Designing a minibinder against the flavin prenyltransferase UbiX

The binder covers a patch of Streptomyces coelicolor UbiX made of one helix and several nearby loops. The helix presents leucines among charged side chains, and the loops add both acidic and basic groups, so the surface offers a small hydrophobic area in polar surroundings. The binder is a helical protein of 92 residues.

Target sequence: MPWIVGVSGASGTPYAAAVLRALLAAGESVDLVVSRASRLTLLDETGISFRDAHWRHDLREWLARGADGKPDTFDADVSGVRHWSAGDLAAGPSSGSYPTKGMLIVPASTACVAGVALGLSKDLLQRAASVTLKERRRLVVAVRETPLDGRTLRHLVTLDDAGASVVPASPAFYAGATHIQDLVDFVAGRVLDAAGVGHGLYRRWRGDLGGARPTG

Starting binder sequence: SSEEEEAEEEQIKQFLESEDEDHTVEATRYHIRALKRLIKRNPKVSDETLEKILETERELDEAEKSGDPEELEDVNANYAKVWVAYRKQKNQ

Co-folded model of the target and the binder:
Amino acid sequence: MPWIVGVSGASGTPYAAAVLRALLAAGESVDLVVSRASRLTLLDETGISFRDAHWRHDLREWLARGADGKPDTFDADVSGVRHWSAGDLAAGPSSGSYPTKGMLIVPASTACVAGVALGLSKDLLQRAASVTLKERRRLVVAVRETPLDGRTLRHLVTLDDAGASVVPASPAFYAGATHIQDLVDFVAGRVLDAAGVGHGLYRRWRGDLGGARPTG
Amino acid sequence: SSEEEEAEEEQIKQFLESEDEDHTVEATRYHIRALKRLIKRNPKVSDETLEKILETERELDEAEKSGDPEELEDVNANYAKVWVAYRKQKNQ
Repeated sequence: MPWIVGVSGASGTPYAAAVLRALLAAGESVDLVVSRASRLTLLDETGISFRDAHWRHDLREWLARGADGKPDTFDADVSGVRHWSAGDLAAGPSSGSYPTKGMLIVPASTACVAGVALGLSKDLLQRAASVTLKERRRLVVAVRETPLDGRTLRHLVTLDDAGASVVPASPAFYAGATHIQDLVDFVAGRVLDAAGVGHGLYRRWRGDLGGARPTG
Repeated sequence: SSEEEEAEEEQIKQFLESEDEDHTVEATRYHIRALKRLIKRNPKVSDETLEKILETERELDEAEKSGDPEELEDVNANYAKVWVAYRKQKNQ
């Protein structure tokens, strides 16, 4: 069973790349949905055009690029990925009878958050999220927006009440970050933690940095 | 005018971002023409960007003749590249 990964039109295309790389490294199958708005964001942030007809080539290019714009060590093996056009409302993820492990939306724009919270199903990404919720499968929403307004906060509460995990795209520094990729990897790792997927993207807190050490 | 320019820019942004927009040959030609007008009016935008929108317009003519939806998608991807270049240059 695949994870659905939805990429929506918020800043943070490196977070999506880090999650995708980590899922593939964990041996997970991925059903990828890239919204129209996120294609413009990806182009703006990276120079990469994401095209339905050439999605495998474009995805390899995207995943080979680190957060700093330099080559990532990822070997560009995307054989575990199936791509669905955001406009294809007949695609497998649009139906509850299509089995999945759940869905990760990374990054989630405020438009995406609102559309899922209100059940609008305006594209396959929003429809797949609605299916994930109604089937009681795990939904992780990595929201990226600053500042947040009250309307978006209410939509996030609605998603949390419906069973989604809301993960702000908010990196931490305690994990020993020395490079921008480390900050990206922390956020990606928290998305994977919420999904229950094993990873090595960041150093976990052990309780030993605050001066209080375990006696055993 | 500044207001008309902003309205044209907003229409282009909606075309590129909205799932509700049909990316037909006719719609793509309309927006290529709009961006071409914006480029020609703005002296900060390079001759290279003007050349790229003109090339994109020629590619649309070829995609129309072939009827190949993959060629039309490539035209729209190239159009988006010109739009991003225009925005960056206009704002510098």

Two parts of the starting binder meet this surface. At the end of helix 1, binder L16 and E17 lie against target L40, and the following loop reaches target R36, K122 and D123. Binder helix 4 runs across target R39, L43 and the loop from R51 to A53.

All structures and binding outcomes here are computed predictions, not measurements. Each round applies one or more mutations to the template, meaning the best design so far. Mutations always refer to the binder.

Round 1. The mutations are S18->D + H23->Y + D47->N. Binder S18 hydrogen bonds to target R36 through its backbone, H23 both hydrogen bonds to that arginine and rests against it, and D47 has no steady target contact. The prediction for the three together: a slightly better binder. D18 keeps the backbone bond, Y23 leans on the arginine without a hydrogen bond, and N47 stays off the interface. The backbone of binder E21 also gains a bond to target R36. No single mutation can take the credit, and all three enter the template.

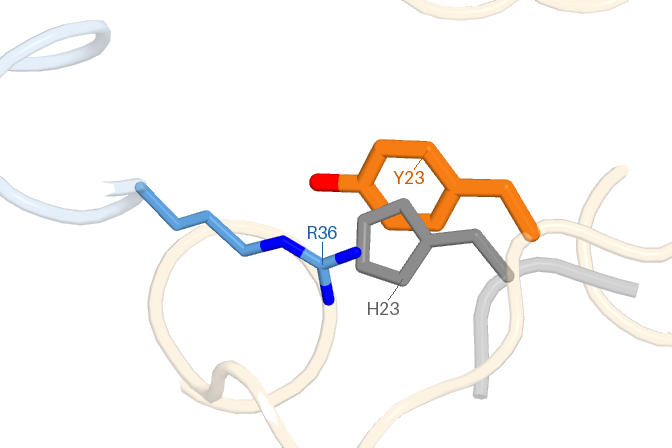
H23->Y beside target R36, with the old side chain in gray, the new one in orange and the target residue in blue. Throughout, dashed lines are the polar contacts of just the one model drawn; the discussion ignores those that don't recur across predictions.

Round 2. N42->S changes a loop residue with no lasting contact with the target. The sequence containing it is predicted to bind about as tightly as the template. S42 makes no contact either, which probably explains the indifference. Elsewhere, binder V84 meets target D44 and binder E19 eases away from target D123. The template keeps N42.

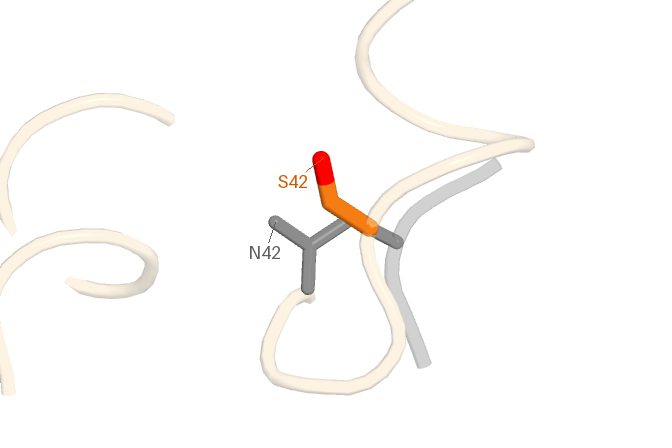
N42->S, with no target residue near enough to draw.

Round 3. Next comes E5->D + D74->E + K88->R. Binder E5 lies off the interface, D74 forms a salt bridge with target R51, and K88 engages target D44 through a salt bridge and a hydrogen bond to its backbone. With these mutations, the binder is expected to hold the target about as firmly as before. Each replacement keeps the charge and the role of its predecessor, a plausible reason why little changes. None is carried forward from this round.

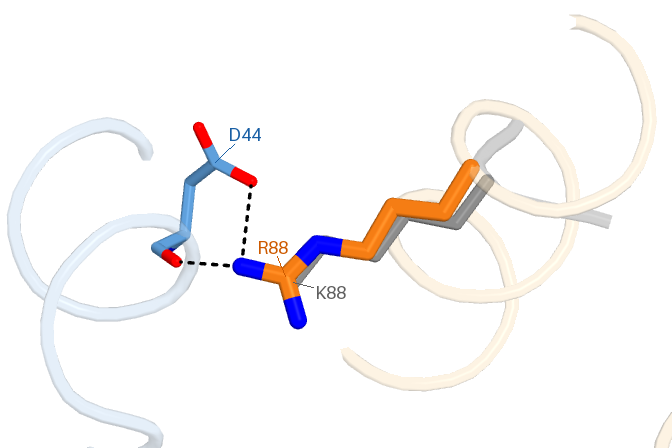
K88->R beside target D44.

Round 4. Y23->N replaces the loop tyrosine that rests on target R36. Under this mutation, predicted binding is slightly better. N23 hydrogen bonds to the arginine, while the backbone bond from binder E21 is lost. An amide oxygen is a good acceptor for a guanidinium group, and this compact polar contact seems to suit the site a little more than an aromatic ring does. N23 joins the template.

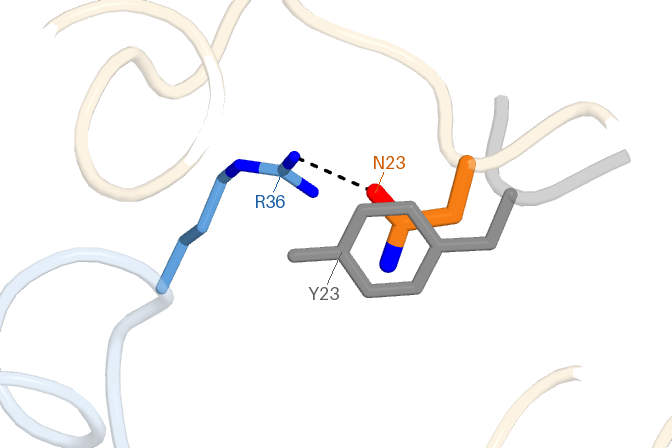
Y23->N beside target R36.

Round 5. T24->S removes a methyl group from the next loop residue, which has no steady partner on the target. The calculation suggests poorer binding. S24 has no partner either, so the contacts do not explain the result. Threonine, being branched, may help to hold the loop in shape, but that is conjecture. T24 stays.

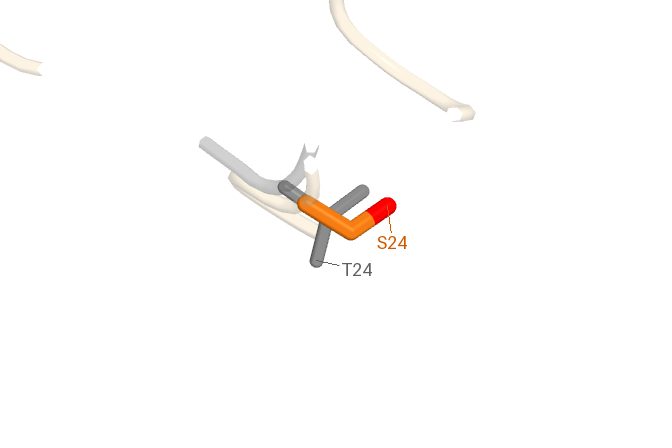
T24->S, with no target residue within drawing distance.

Round 6. K88->R is now made alone, on a template in which this helix 4 lysine only grazes target D44. With it in place, predicted binding rises. R88 forms a salt bridge with target D44 and a hydrogen bond to its backbone. In round 3 the same mutation was part of a neutral set, but there the lysine already made both interactions. The likely lesson is that arginine helps by restoring a contact that had slipped. The template takes R88.

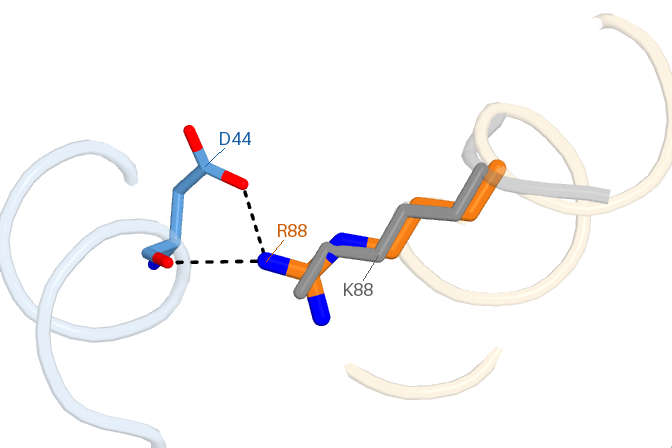
K88->R and target D44.

Round 7. E19->D shortens a loop glutamate that sits against target D123 despite their like charges. The computed result: a worse binder. D19 remains against that aspartate, and the neighboring binder D20 loses its salt bridge to target K122. The shorter side chain may leave this loop less freedom to accommodate the repulsion. The template retains E19.

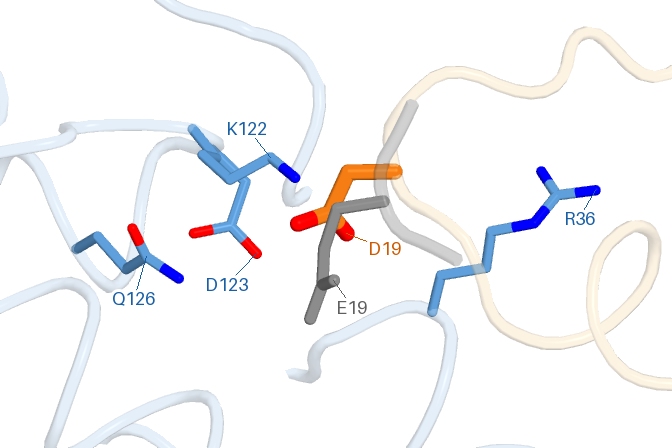
E19->D among target R36, K122, D123 and Q126.

Round 8. D18->S restores the starting residue at a position whose backbone hydrogen bonds to target R36. The sequence containing it is predicted to bind more loosely. S18 keeps the backbone bond, while in helix 4 binder W83 gains contact with target L40 and binder A77 loses contact with target R51. This isolates one mutation from round 1 and shows that aspartate is favored in the present template. Its direct contacts do not say why, though its charge may complement the nearby arginine or steady the loop. D18 stays.

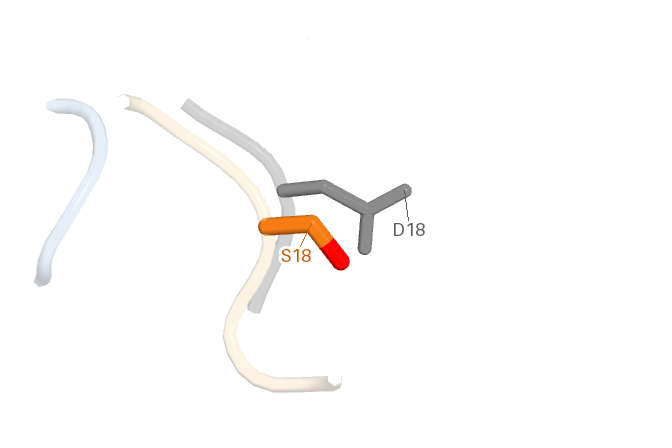
D18->S, with no target residue close enough to show.

Round 9. N23->H puts the original histidine in place of the asparagine that hydrogen bonds to target R36. With this mutation, the modelled binder holds the target less firmly. H23 lies against the arginine without bonding to it. The backbone bond from binder F15 to target R36 also disappears, as does the salt bridge from binder D20 to target K122. The bulkier ring appears to unsettle its neighbors, and N23 is kept.

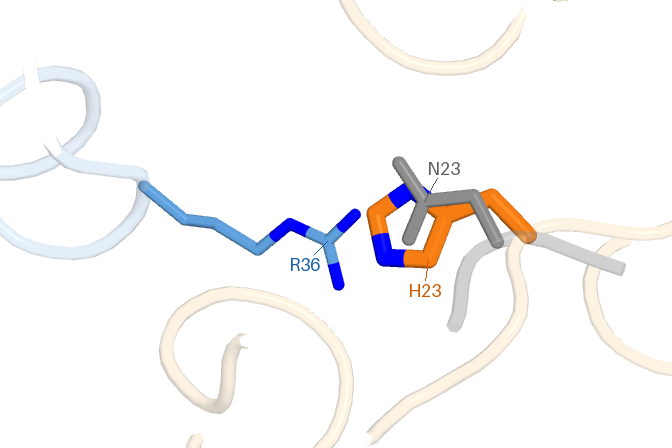
N23->H beside target R36.

Round 10. F15->Y adds a hydroxyl to a helix 1 residue whose backbone hydrogen bonds to target R36. Under this mutation, computed binding is slightly better. Y15 makes the same backbone bond and its hydroxyl finds no steady target partner, so the contacts leave the small gain unexplained. Y15 is carried forward.

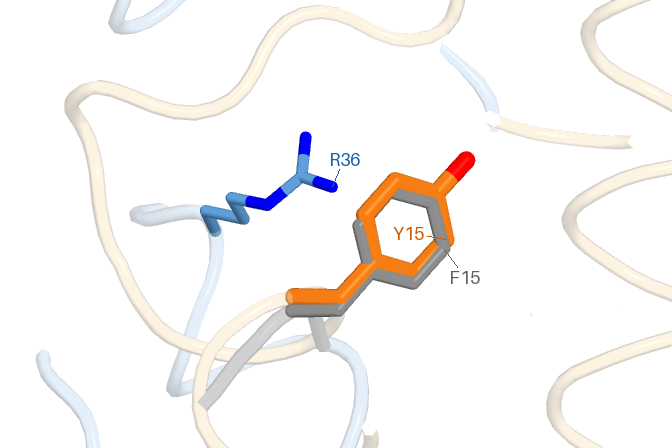
F15->Y beside target R36.

Round 11. E70->K reverses the charge of a helix 4 residue that rests on target A53. The calculation suggests far poorer binding. The binder can no longer be placed on the target with confidence, so no new contacts can be described. Binder E70, E73 and D74 form an acidic group facing the region of target R39 and R51, and a lysine may spoil that electrostatic match. E70 remains.

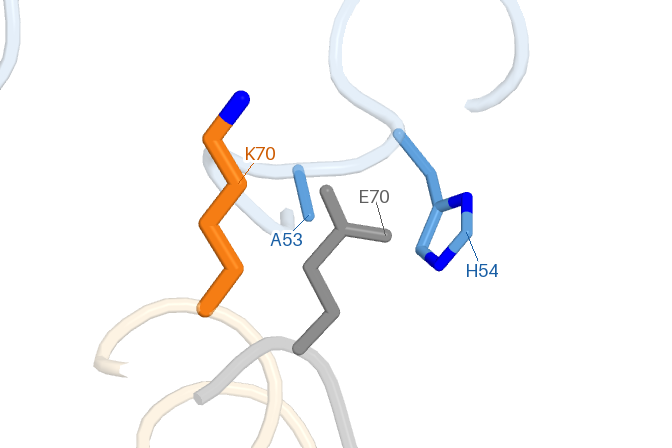
E70->K near target A53 and H54.

Round 12. A77->H replaces a helix 4 alanine that lies against target R51. With histidine in place, predicted binding falls sharply. H77 touches target S49 and hydrogen bonds to it, but binder E73 loses its salt bridge to target R39 and its packing against target D52. Binder D20 also loses its bridge to target K122. The ring probably needs more room than the site offers, so one new hydrogen bond comes at the cost of the wider fit. The template keeps A77.

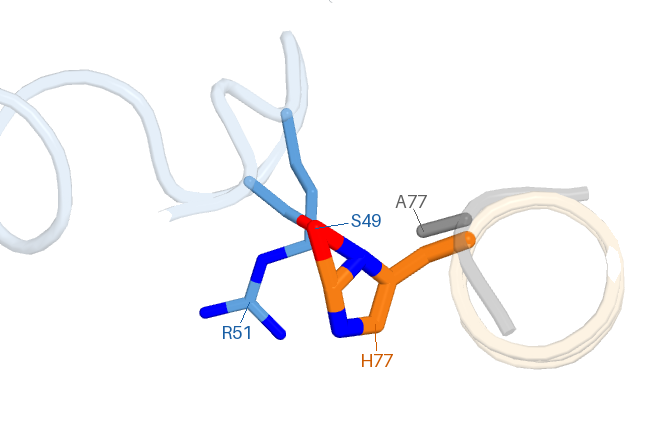
A77->H near target S49 and R51.

Round 13. E73->N alters a glutamate that forms a salt bridge with target R39, lies against target R51 and D52, and hydrogen bonds to the backbone of target D52 and A53. It also sits near the like charge of that aspartate. The prediction: a far worse binder. No reliable arrangement of the complex emerges. Asparagine is shorter and uncharged, so it presumably cannot serve both the arginine and the loop backbone, and any relief of repulsion fails to compensate. E73 stays.

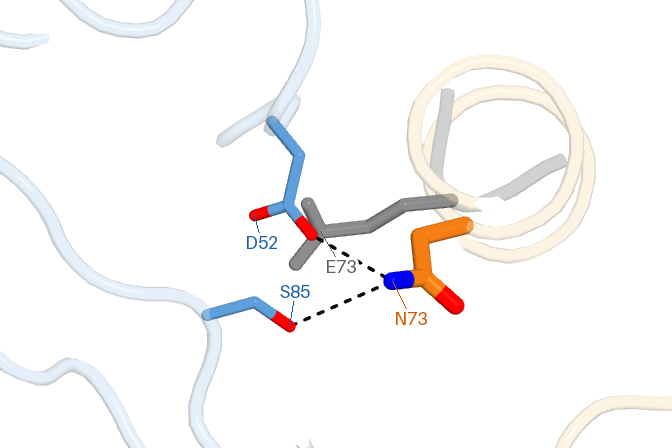
E73->N with target D52 and S85, the old binder superimposed on the new pose.

Round 14. E19->D + D20->T + N23->Y changes the loop in three places. Binder E19 hydrogen bonds to the backbone of target R36 and A37 and touches target R36 and D123. Binder D20 pairs with target K122, and binder N23 bonds to target R36. The sequence containing all three mutations is predicted to bind with roughly unchanged tightness. D19 now touches target S35, R36 and A86 and still bonds to the arginine's backbone. T20 only brushes target K122, Y23 rests on target R36, and binder Y15 loses its backbone bond. Since D19 and Y23 were each less favored in single comparisons, the loop may have found a compensating arrangement. The template is unchanged.

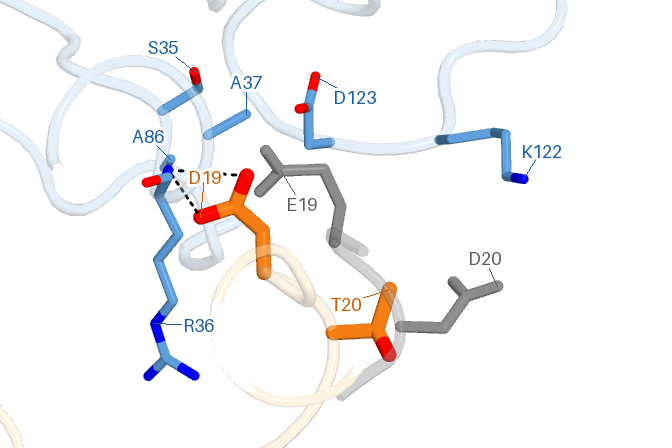
E19->D + D20->T among target S35, R36, A37, A86, K122 and D123.

Round 15. N23->H is made on the template that now carries Y15, where the asparagine still hydrogen bonds to target R36. With this mutation, the binder is expected to hold the target less firmly. This time H23 both touches the arginine and bonds to it, and binder E17 gains a backbone bond to target A37. Yet binder Y15 loses its bond to target R36, and binder D20 its bridge to target K122. These losses match round 9, suggesting that the trouble with histidine lies in its effect on the neighbors. N23 is retained.

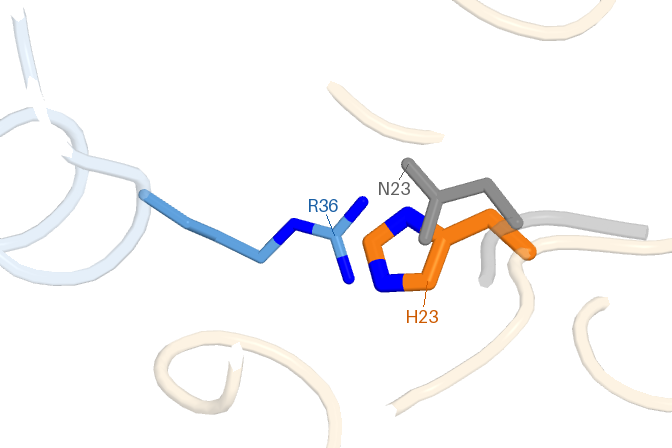
N23->H and target R36.

Round 16. Y15->W enlarges the ring of a residue that bonds to target R36 through its backbone. Under this mutation, predicted binding is essentially unaffected. W15 keeps the bond, and binder W83 comes into contact with target L40. A main-chain interaction is open to any of the three aromatic residues tried, which may be why they differ so little. Y15 stays.

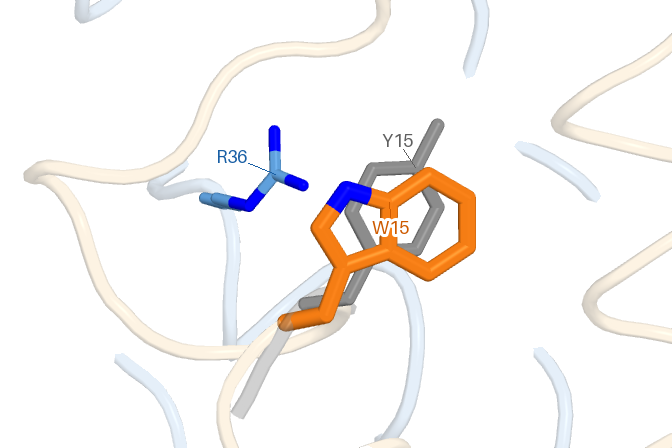
Y15->W beside target R36.

Round 17. E21->S replaces a loop glutamate that makes only glancing contact with target R36. The calculation suggests poorer binding. S21 is just as marginal, but binder D20 loses its salt bridge to target K122. The glutamate may act indirectly, by supporting the loop's shape or adding negative charge near the target's basic residues. The template keeps E21.

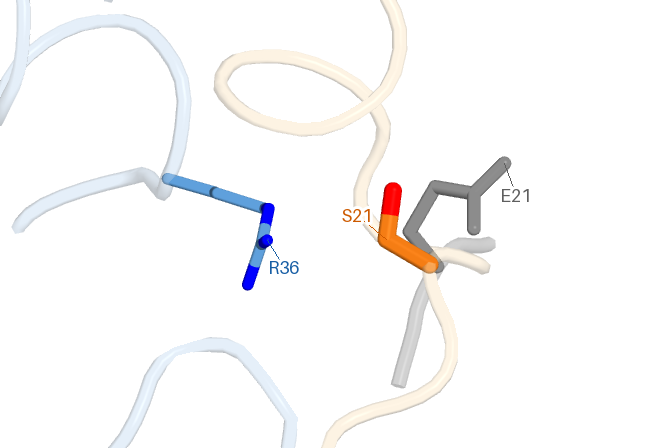
E21->S near target R36.

Round 18. D20->E lengthens the acid that pairs with target K122. With it in place, modelled binding stays about level. E20 preserves the salt bridge, although binder E19 no longer rests against target D123. A flexible lysine can probably meet a carboxylate at either length. D20 remains.

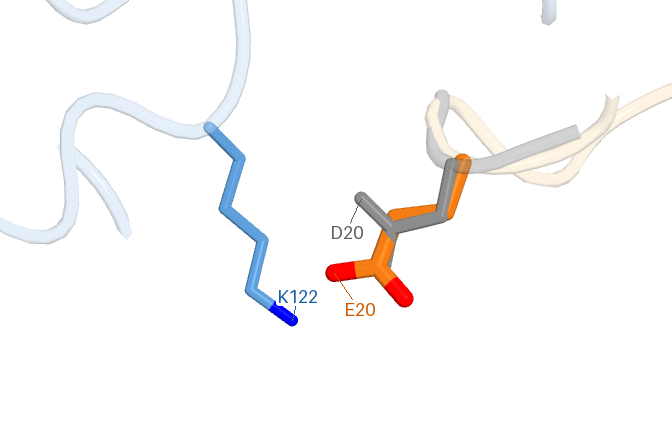
D20->E beside target K122.

Round 19. K81->E reverses the charge of a helix 4 lysine that lies against target L43. The computed outcome: a far worse binder. E81 still touches the leucine and adds a hydrogen bond to target S49, while the salt bridge from binder D20 to target K122 is lost. The contacts do not fully account for so large a drop. As in round 12, a new bond to target S49 may accompany an unfavorable shift of the binder. K81 is kept.

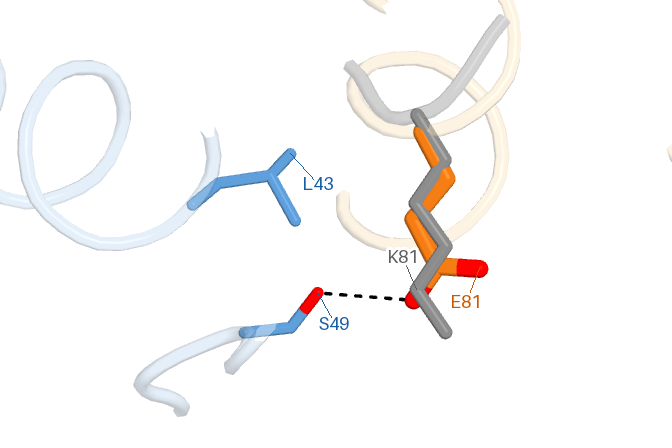
K81->E near target L43 and S49.

The best design is the template established in round 10, which differs from the start by F15->Y + S18->D + H23->N + D47->N + K88->R. It is predicted to bind far better than the starting design, and its interface is modelled with confidence. D47->N was never tested alone, so its contribution is unknown.

Final binder sequence: SSEEEEAEEEQIKQYLEDEDEDNTVEATRYHIRALKRLIKRNPKVSNETLEKILETERELDEAEKSGDPEELEDVNANYAKVWVAYRRQKNQ

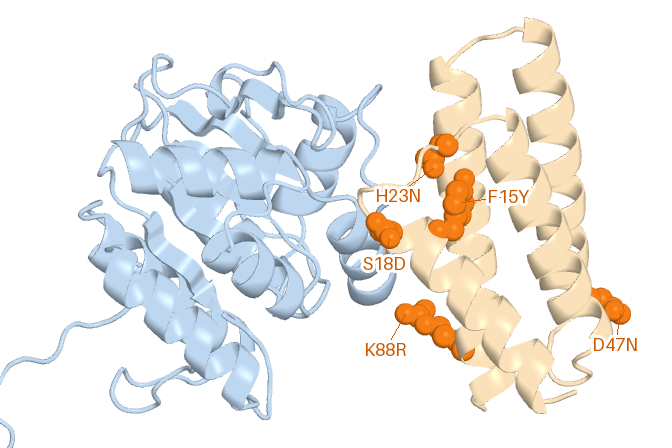
The whole final complex, with the target in pale blue, the binder in pale orange and the side chains that differ from the start as orange spheres.

The predictions favor a binder that grips this target in two places. The first centers on target R36, which hydrogen bonds to the backbones of binder Y15, L16 and D18 and to binder N23, while binder L16 and E17 cover target L40. Asparagine is preferred at position 23, plainly over histidine and slightly over tyrosine, and position 15 accepts tyrosine or tryptophan. The binder's loop does best kept acidic, with D18, E19 and E21, and with either acid at position 20 to meet target K122. That salt bridge disappears in many poorer variants, although round 14 suggests that a remodelled loop can manage without it. Binder T24 is worth keeping even though it has no steady target contact.

The second grip is binder helix 4, where the largest predicted losses occur. It calls for glutamate at position 70, glutamate at 73 for target R39 and the nearby loop backbone, and an acid at 74 for target R51. Further along, the favored design has a small alanine at 77, K81 and V84 against target L43, and arginine at 88 for target D44. The predictions argue against reversing the charge at 70 or 81, putting a short neutral side chain at 73, or adding bulk at 77, even where the change brings a new hydrogen bond.